The target is the antibiotic biosynthesis monooxygenase from a Steroidobacteraceae bacterium.

Target sequence: MYRIVWEYDVRPEQITQFEQVYSSEGLWAQFFRNSADYIGTELFRATGETRRYITLDRWRSRAAYEAFRKTFAADYAHLDEWCERLVEHERTLGVTDDGKD

Starting nanobody, numbered sequentially along its chain: EVQLLESGGGLVQPGGSLRLSCAASGRTYIGGGMGWFRQAPGKGREFVATIVWLTGRTYYGDSVKGRFTISRDNSKNTAYLQMNSLRAEDTAVYYCAAAKEPRLRVVRESDFDYWGQGTQVTVSS

This is the structural model for those sequences.
Amino acid sequence: MYRIVWEYDVRPEQITQFEQVYSSEGLWAQFFRNSADYIGTELFRATGETRRYITLDRWRSRAAYEAFRKTFAADYAHLDEWCERLVEHERTLGVTDDGKD
Amino acid sequence: EVQLLESGGGLVQPGGSLRLSCAASGRTYIGGGMGWFRQAPGKGREFVATIVWLTGRTYYGDSVKGRFTISRDNSKNTAYLQMNSLRAEDTAVYYCAAAKEPRLRVVRESDFDYWGQGTQVTVSS
């Protein structure tokens, strides 16, 4: 299983839309479901924080994630660019890969 | 700016099939989706079919459900409308439309930012 963990500082006026876009049934999750090897996304709000969020994206393998990125490269880049309006900062906290299918 | 390049219309007998294509060209992202509306003489514009670009989710007007299939090819920036079991009532100008802003649902005429010039489809004996 391949896991990607992201952290976001969300613009105060965009919190509602951010939660809709990044939720487990939101626009990113629905976009990733074009791949049968996408497992899901979880959205967390950091304890004691009003605007700090974490997502955990799960894929069956790193290869599956990379194949999706290649197949949907233009769409991914455009959605990522559009989402910049929602956040002040984003960064990868890390990835984990247990090497299982 | 997005330009919509439409093809595939024409004359067909009742019961026949046609495939419409709509390719988006230019530098602008189309993340909301693409679809077709149609207008018969003396009538208003009618919703036919749409596809959400990022998800592939489809929506159909009641009069075409089960006969028409909309699909997309993200690598070609193109949507397709397969029209089967055509009837005289399907005779119209078919307009391709595209929505710029990413969203999960595109079904209303007001959801679309770009429109093609229209393609005539005529179903007659």

All structures and outcomes here are computed predictions of binding, not measurements.

Trial 1 makes Y29N, P102V and L104R in the binder. Tyr29, in CDR1, rests against target Asp75 and His78. In CDR3, Pro102 meets target Leu79 and Trp82, and Leu104 meets target Leu27 and Gln30. The variant scores far below the starting design, which remains the incumbent, or best so far. No reliable pose emerges, perhaps because packing is disturbed in both loops at once.

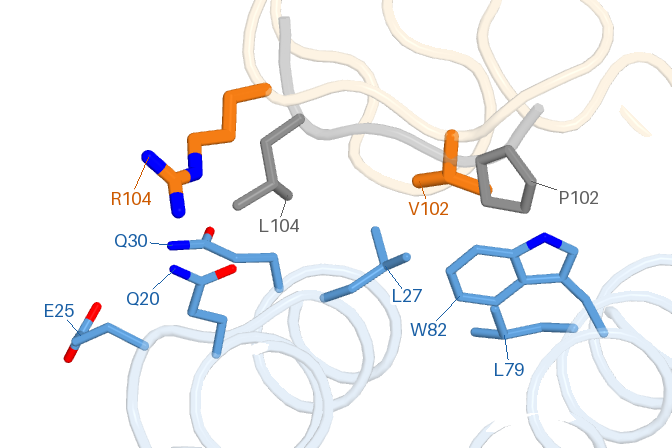
L104R and P102V overlaid on the earlier pose near target Leu27, Gln30, Leu79 and Trp82, with old side chains gray, new ones orange and target residues blue. The close-ups each come from a single predicted structure, whose polar contacts are dashed; the text goes by what most predictions agree on, which may be fewer bonds.

Trial 2, R103G, removes a CDR3 side chain that only grazes target Leu27. It scores far below the incumbent and cannot be placed with confidence. So slight a contact does not explain this; arginine may help maintain the loop's shape.

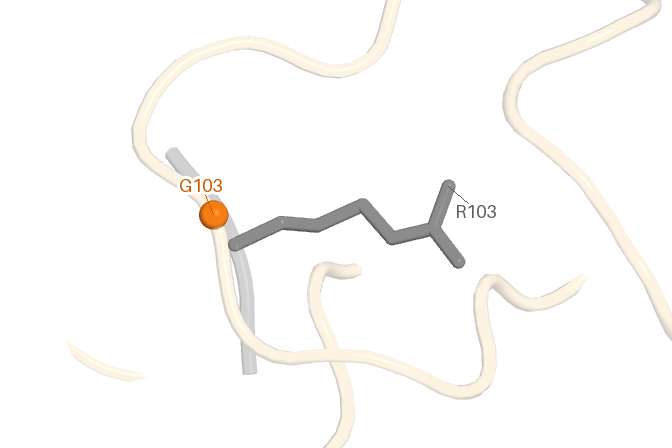
R103G, with no target residue close enough to draw.

Trial 3 combines T55A, E101L and P102V. Thr55, in CDR2, leans on target Gln30; Glu101, in CDR3, hydrogen-bonds to target Trp82; and Pro102 lies against target Leu79 and Trp82. The combination scores far below the incumbent. Its pose is uncertain, though leucine's side chain cannot accept glutamate's hydrogen bond, which may contribute.

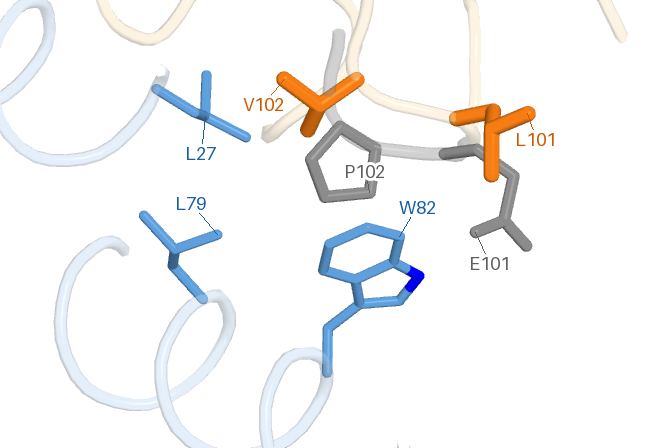
P102V and E101L overlaid on the earlier pose, with target Leu27, Leu79 and Trp82.

Trial 4 brings Y29R, K100E and L104N. Tyr29 touches target Asp75 and His78, Lys100 in CDR3 has no stable partner, and Leu104 touches target Leu27 and Gln30. Scoring above the incumbent, this design replaces it. Arg29 packs against target His78 and forms a salt bridge with target Glu81. Glu100 brushes target His78, which Pro102 now also contacts, while Asn104 makes no lasting contact. The new charge pair is a plausible cause, but no change is isolated.

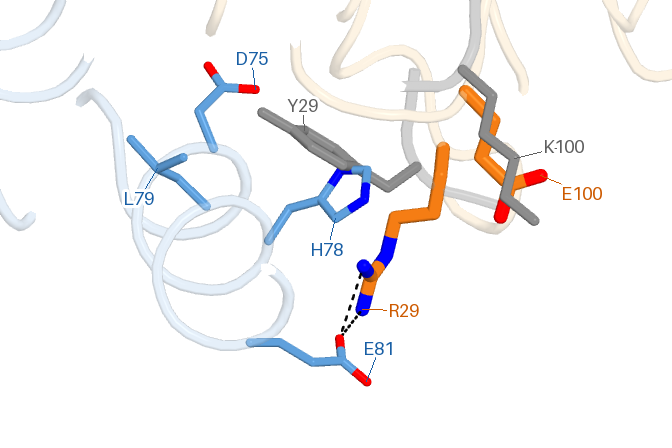
Y29R and K100E beside target Asp75, His78, Leu79 and Glu81.

Trial 5 is L54W. Leu54, in CDR2, sits among target Leu27, Phe31, Asp75 and Leu79, its backbone hydrogen-bonded to target Asn34. Tryptophan scores far below the incumbent, with no dependable pose. Its large ring system probably fits this mostly hydrophobic patch poorly.

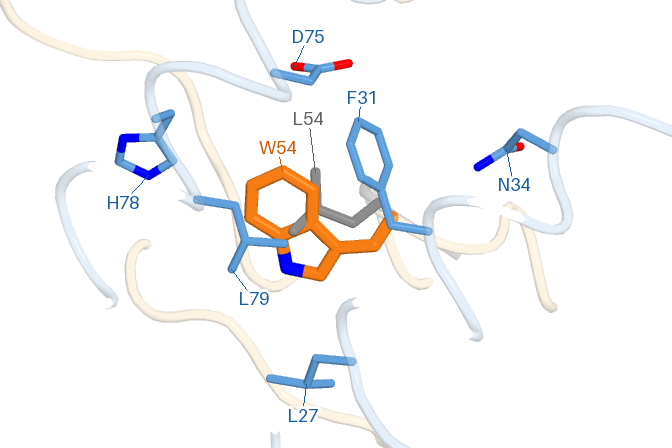
L54W among target Leu27, Phe31, Asn34, Asp75 and Leu79.

Trial 6 makes R57N, R105E and V107P. Arg57, in CDR2, skims target Gln30; Arg105 and Val107, in CDR3, have no consistent target contact. The result scores above the incumbent, and all three changes are kept. None of the new residues steadily engages the target, but Asn104 now packs against and hydrogen-bonds to target Gln30, while Thr55 loses its packing there. The benefit may be indirect, through loop shape or reduced positive charge.

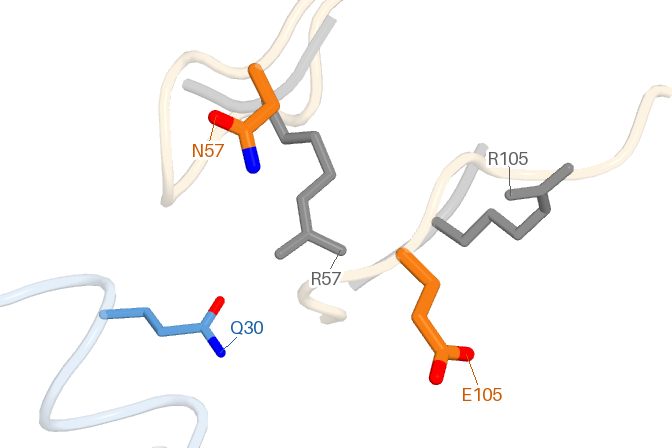
R57N and R105E, with target Gln30.

Trial 7 introduces R29N, L54I and P102F. Arg29 pairs with target Glu81, Leu54 occupies the hydrophobic patch, and Pro102 contacts target His78, Leu79 and Trp82. Together the changes score far below the incumbent and leave no convincing pose. Removing the charge while reshaping two packing residues may disrupt the fit.

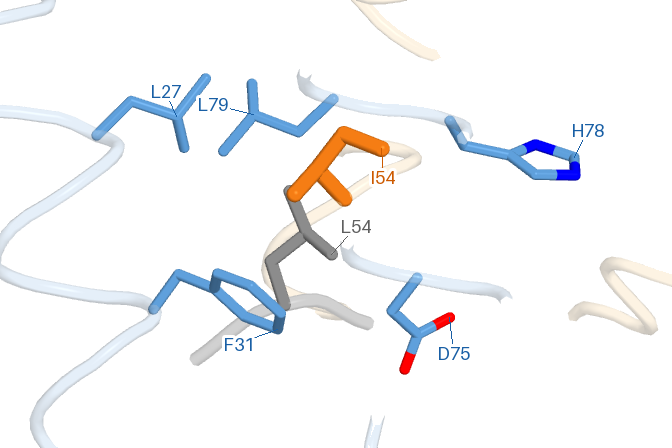
L54I near target Leu27, Phe31, Asp75, His78 and Leu79.

In trial 8, the changes are L54V, E101R and R103S. Leu54 sits in its patch, Glu101 currently packs against target Trp82, and Arg103 grazes target Leu27. This design scores far below the incumbent. Val54 keeps target Leu27, Phe31 and the backbone bond to Asn34, but loses target Asp75 and Leu79. Arg101 and Ser103 retain their predecessors' contacts, and Asn104 loses its hydrogen bond to target Gln30. Valine seems too short to span the patch, though the other changes may also matter.

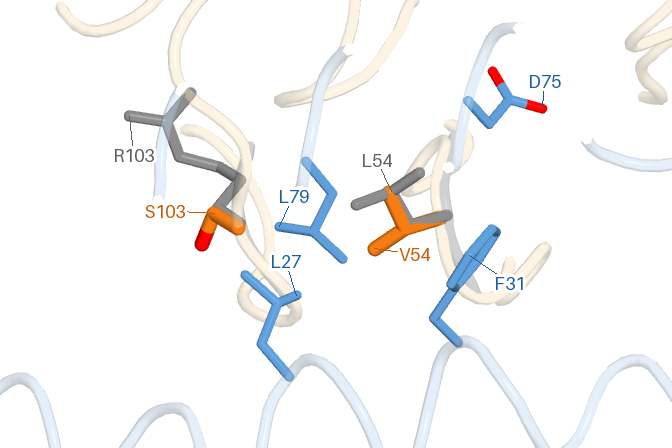
L54V and R103S with target Leu27, Phe31, Asp75 and Leu79.

Trial 9 applies R29L, G31F and P102G. All three original residues meet target His78, Gly31 in CDR1 only faintly; Arg29 also reaches target Glu81, and Pro102 target Leu79 and Trp82. The variant scores far below the incumbent, and its placement is unreliable. Lost charge, added bulk or a looser CDR3 could each be responsible.

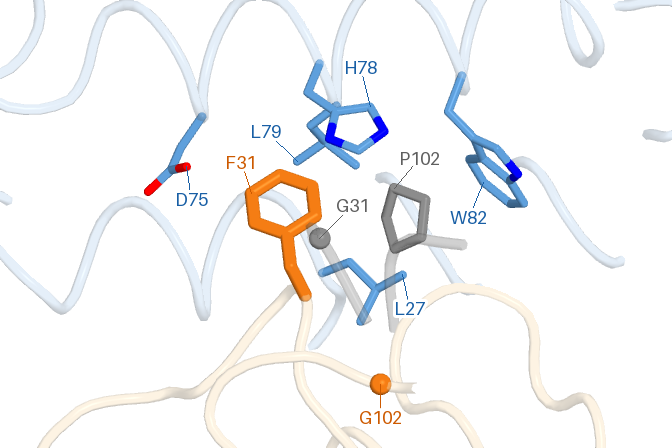
G31F and P102G near target Asp75, His78, Leu79 and Trp82.

Trial 10, G56Q, adds a side chain at a CDR2 position with no regular target contact. It scores above the incumbent and is carried forward. Gln56 hydrogen-bonds to target Asn34, and framework Arg72 trades its own bond to that residue for a salt bridge with target Asp75. Thr55 regains its packing against target Gln30, while hydrogen bonds disappear from framework Asn74 to target Asp75 and from Asn104 to target Gln30. Glutamine probably helps by supplying a polar partner for the target's amide, perhaps freeing Arg72 to pair with the acid.

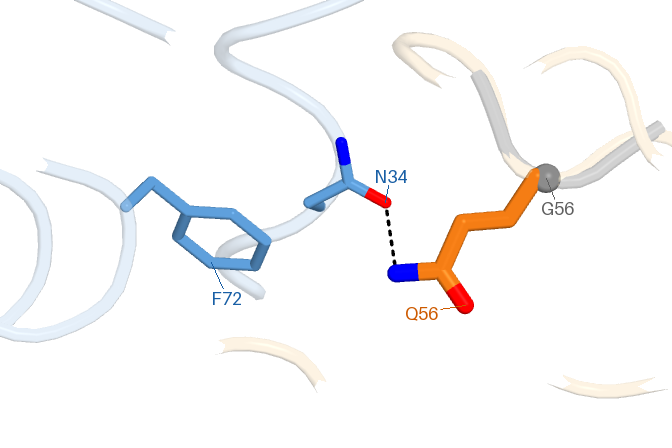
G56Q beside target Asn34 and Phe72.

Trial 11 combines R29S, G31N and E101L. Arg29 engages target His78 and Glu81, Gly31 brushes target His78, and Glu101 hydrogen-bonds to target Trp82. The set scores below the incumbent. Ser29 keeps the histidine contact without the salt bridge, Leu101 hardly reaches the tryptophan, and Pro102 loses target His78. New hydrogen bonds, from Asn31 to the backbone of target Asp75 and from Asn104 to target Gln30, apparently do not compensate.

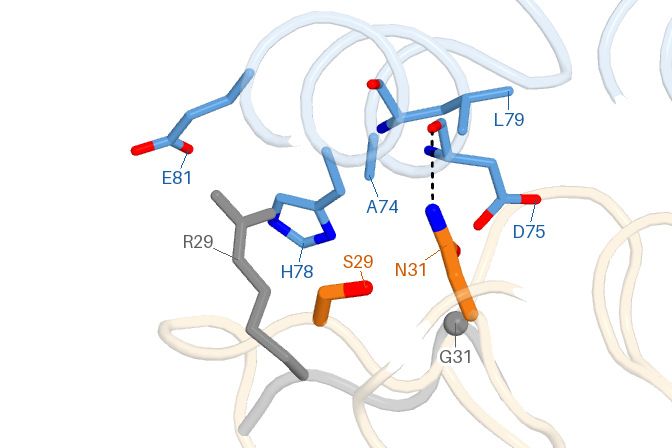
R29S and G31N with target Asp75, His78 and Glu81.

Trial 12, T55K, replaces the threonine resting on target Gln30. With lysine there, the design scores far below the incumbent and has no trustworthy pose. Trial 6 improved despite losing this contact, so the likelier problem is accommodating a long, charged side chain.

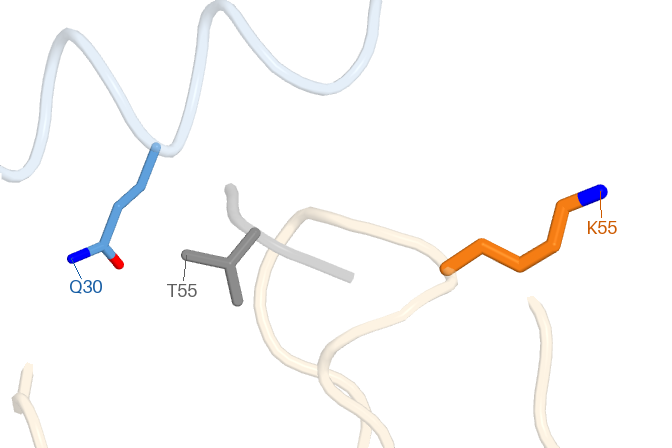
T55K overlaid on the earlier pose beside target Gln30.

Trial 13 makes R29T, Q56T and R103Y. Arg29 bridges to target Glu81, Gln56 bonds to target Asn34, and Arg103 skims target Leu27. The result scores far below the incumbent. Its contacts cannot be assigned, but threonine lacks arginine's charge and glutamine's reach, so both polar links may suffer.

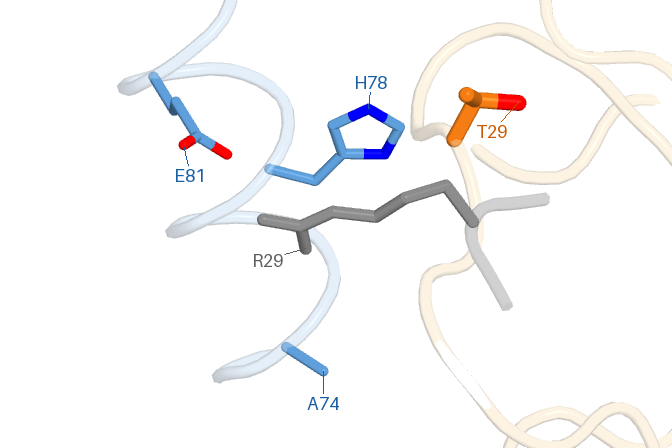
R29T overlaid on the earlier pose near target Ala74, His78 and Glu81.

Trial 14 introduces G31M, L54Y and P102T. Gly31 lightly touches target His78, Leu54 lies in the patch around target Phe31, and Pro102 meets target His78, Leu79 and Trp82. These changes score far below the incumbent, with no clear binding pose. Tyrosine may fit as poorly as tryptophan appears to, although its effect cannot be separated here.

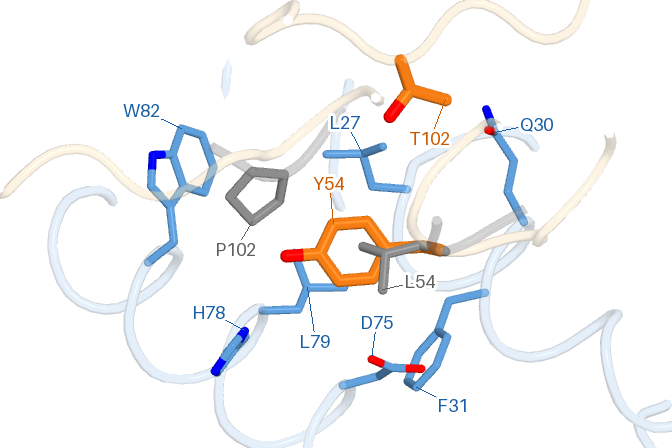
L54Y and P102T among target Leu27, Phe31, His78, Leu79 and Trp82.

Trial 15 brings G31R, P102A and R103M. Gly31 and Arg103 make glancing contact with target His78 and Leu27, respectively, while Pro102 packs against target His78, Leu79 and Trp82. The variant scores far below the incumbent and cannot be reliably positioned. Losing proline's rigid ring is one possible reason.

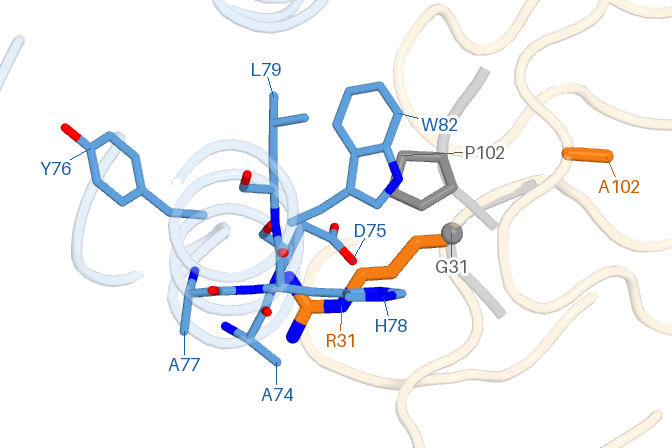
P102A and G31R overlaid on the earlier pose, with target Asp75, His78, Leu79 and Trp82.

Trial 16 applies R29N, L54I and E101D. Arg29 contacts target His78 and Glu81, Leu54 spans the hydrophobic patch, and Glu101 bonds to target Trp82. The design scores far below the incumbent. Asn29 has only a hydrogen bond to target Glu81, Ile54 loses target Leu27, and Asp101 touches target Trp82 without hydrogen-bonding. Elsewhere, binder Thr28 gains a backbone hydrogen bond to target His78, Arg103 bonds to target Gln17, and Pro102 exchanges target His78 for Leu27. Binder Asn74 and Asn104 stop packing against target Phe72 and Gln30, respectively. Even similar side chains seem unable to preserve the original geometry in this combination.

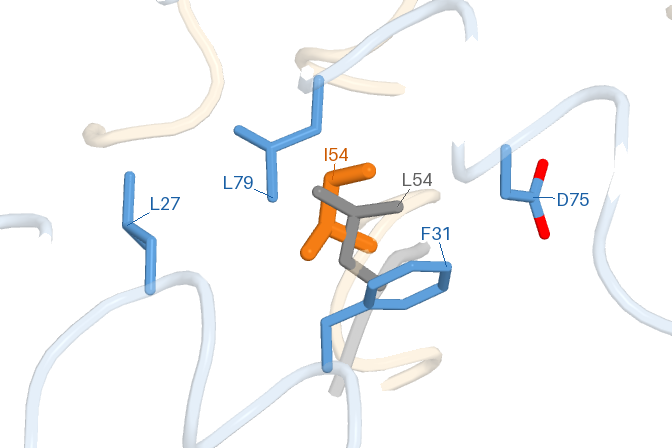
L54I with target Leu27, Phe31, Asp75 and Leu79.

The best design is the incumbent from trial 10, which scores far above the start and has a confidently predicted interface. It carries Y29R, G56Q, R57N, K100E, L104N, R105E and V107P.

Final sequence: EVQLLESGGGLVQPGGSLRLSCAASGRTRIGGGMGWFRQAPGKGREFVATIVWLTQNTYYGDSVKGRFTISRDNSKNTAYLQMNSLRAEDTAVYYCAAAEEPRNEVPRESDFDYWGQGTQVTVSS

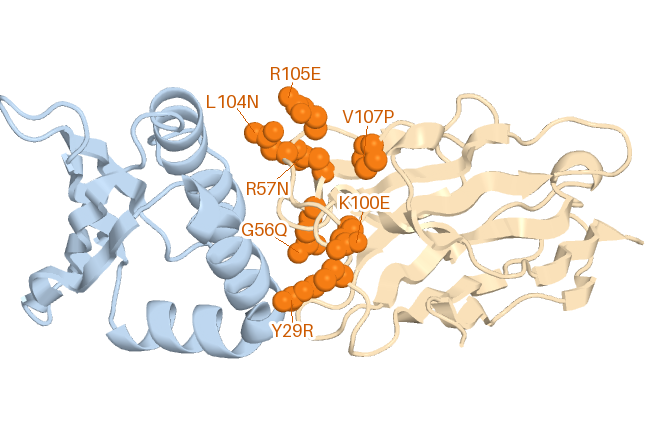
The whole final complex, target pale blue and binder pale orange, with side chains that differ from the start as orange spheres.

On this helical site, the predictions favor closely fitted hydrophobic packing bordered by polar partners. At the center, they favor leucine at binder position 54, against target Leu27, Phe31, Asp75 and Leu79, and proline at 102, against target His78, Leu79 and Trp82. Every design replacing either scores far below its incumbent, though proline is never changed alone.

Around that center, they favor a long, positive side chain at 29 for target Glu81, glutamine at 56 for target Asn34, and glutamate at 101 for target Trp82; of these, only glutamine's benefit is isolated. Compact Thr55 and Asn104 rest against target Gln30. Binder Trp53 and Arg72 engage target Asp75, and Arg72 and Asn74 pack against target Phe72, but these three are never varied. The predictions argue most directly against tryptophan at 54, lysine at 55 and glycine at 103, and, from combined changes only, against other shapes at 54, shorter neutral residues at 29 and larger residues at 31.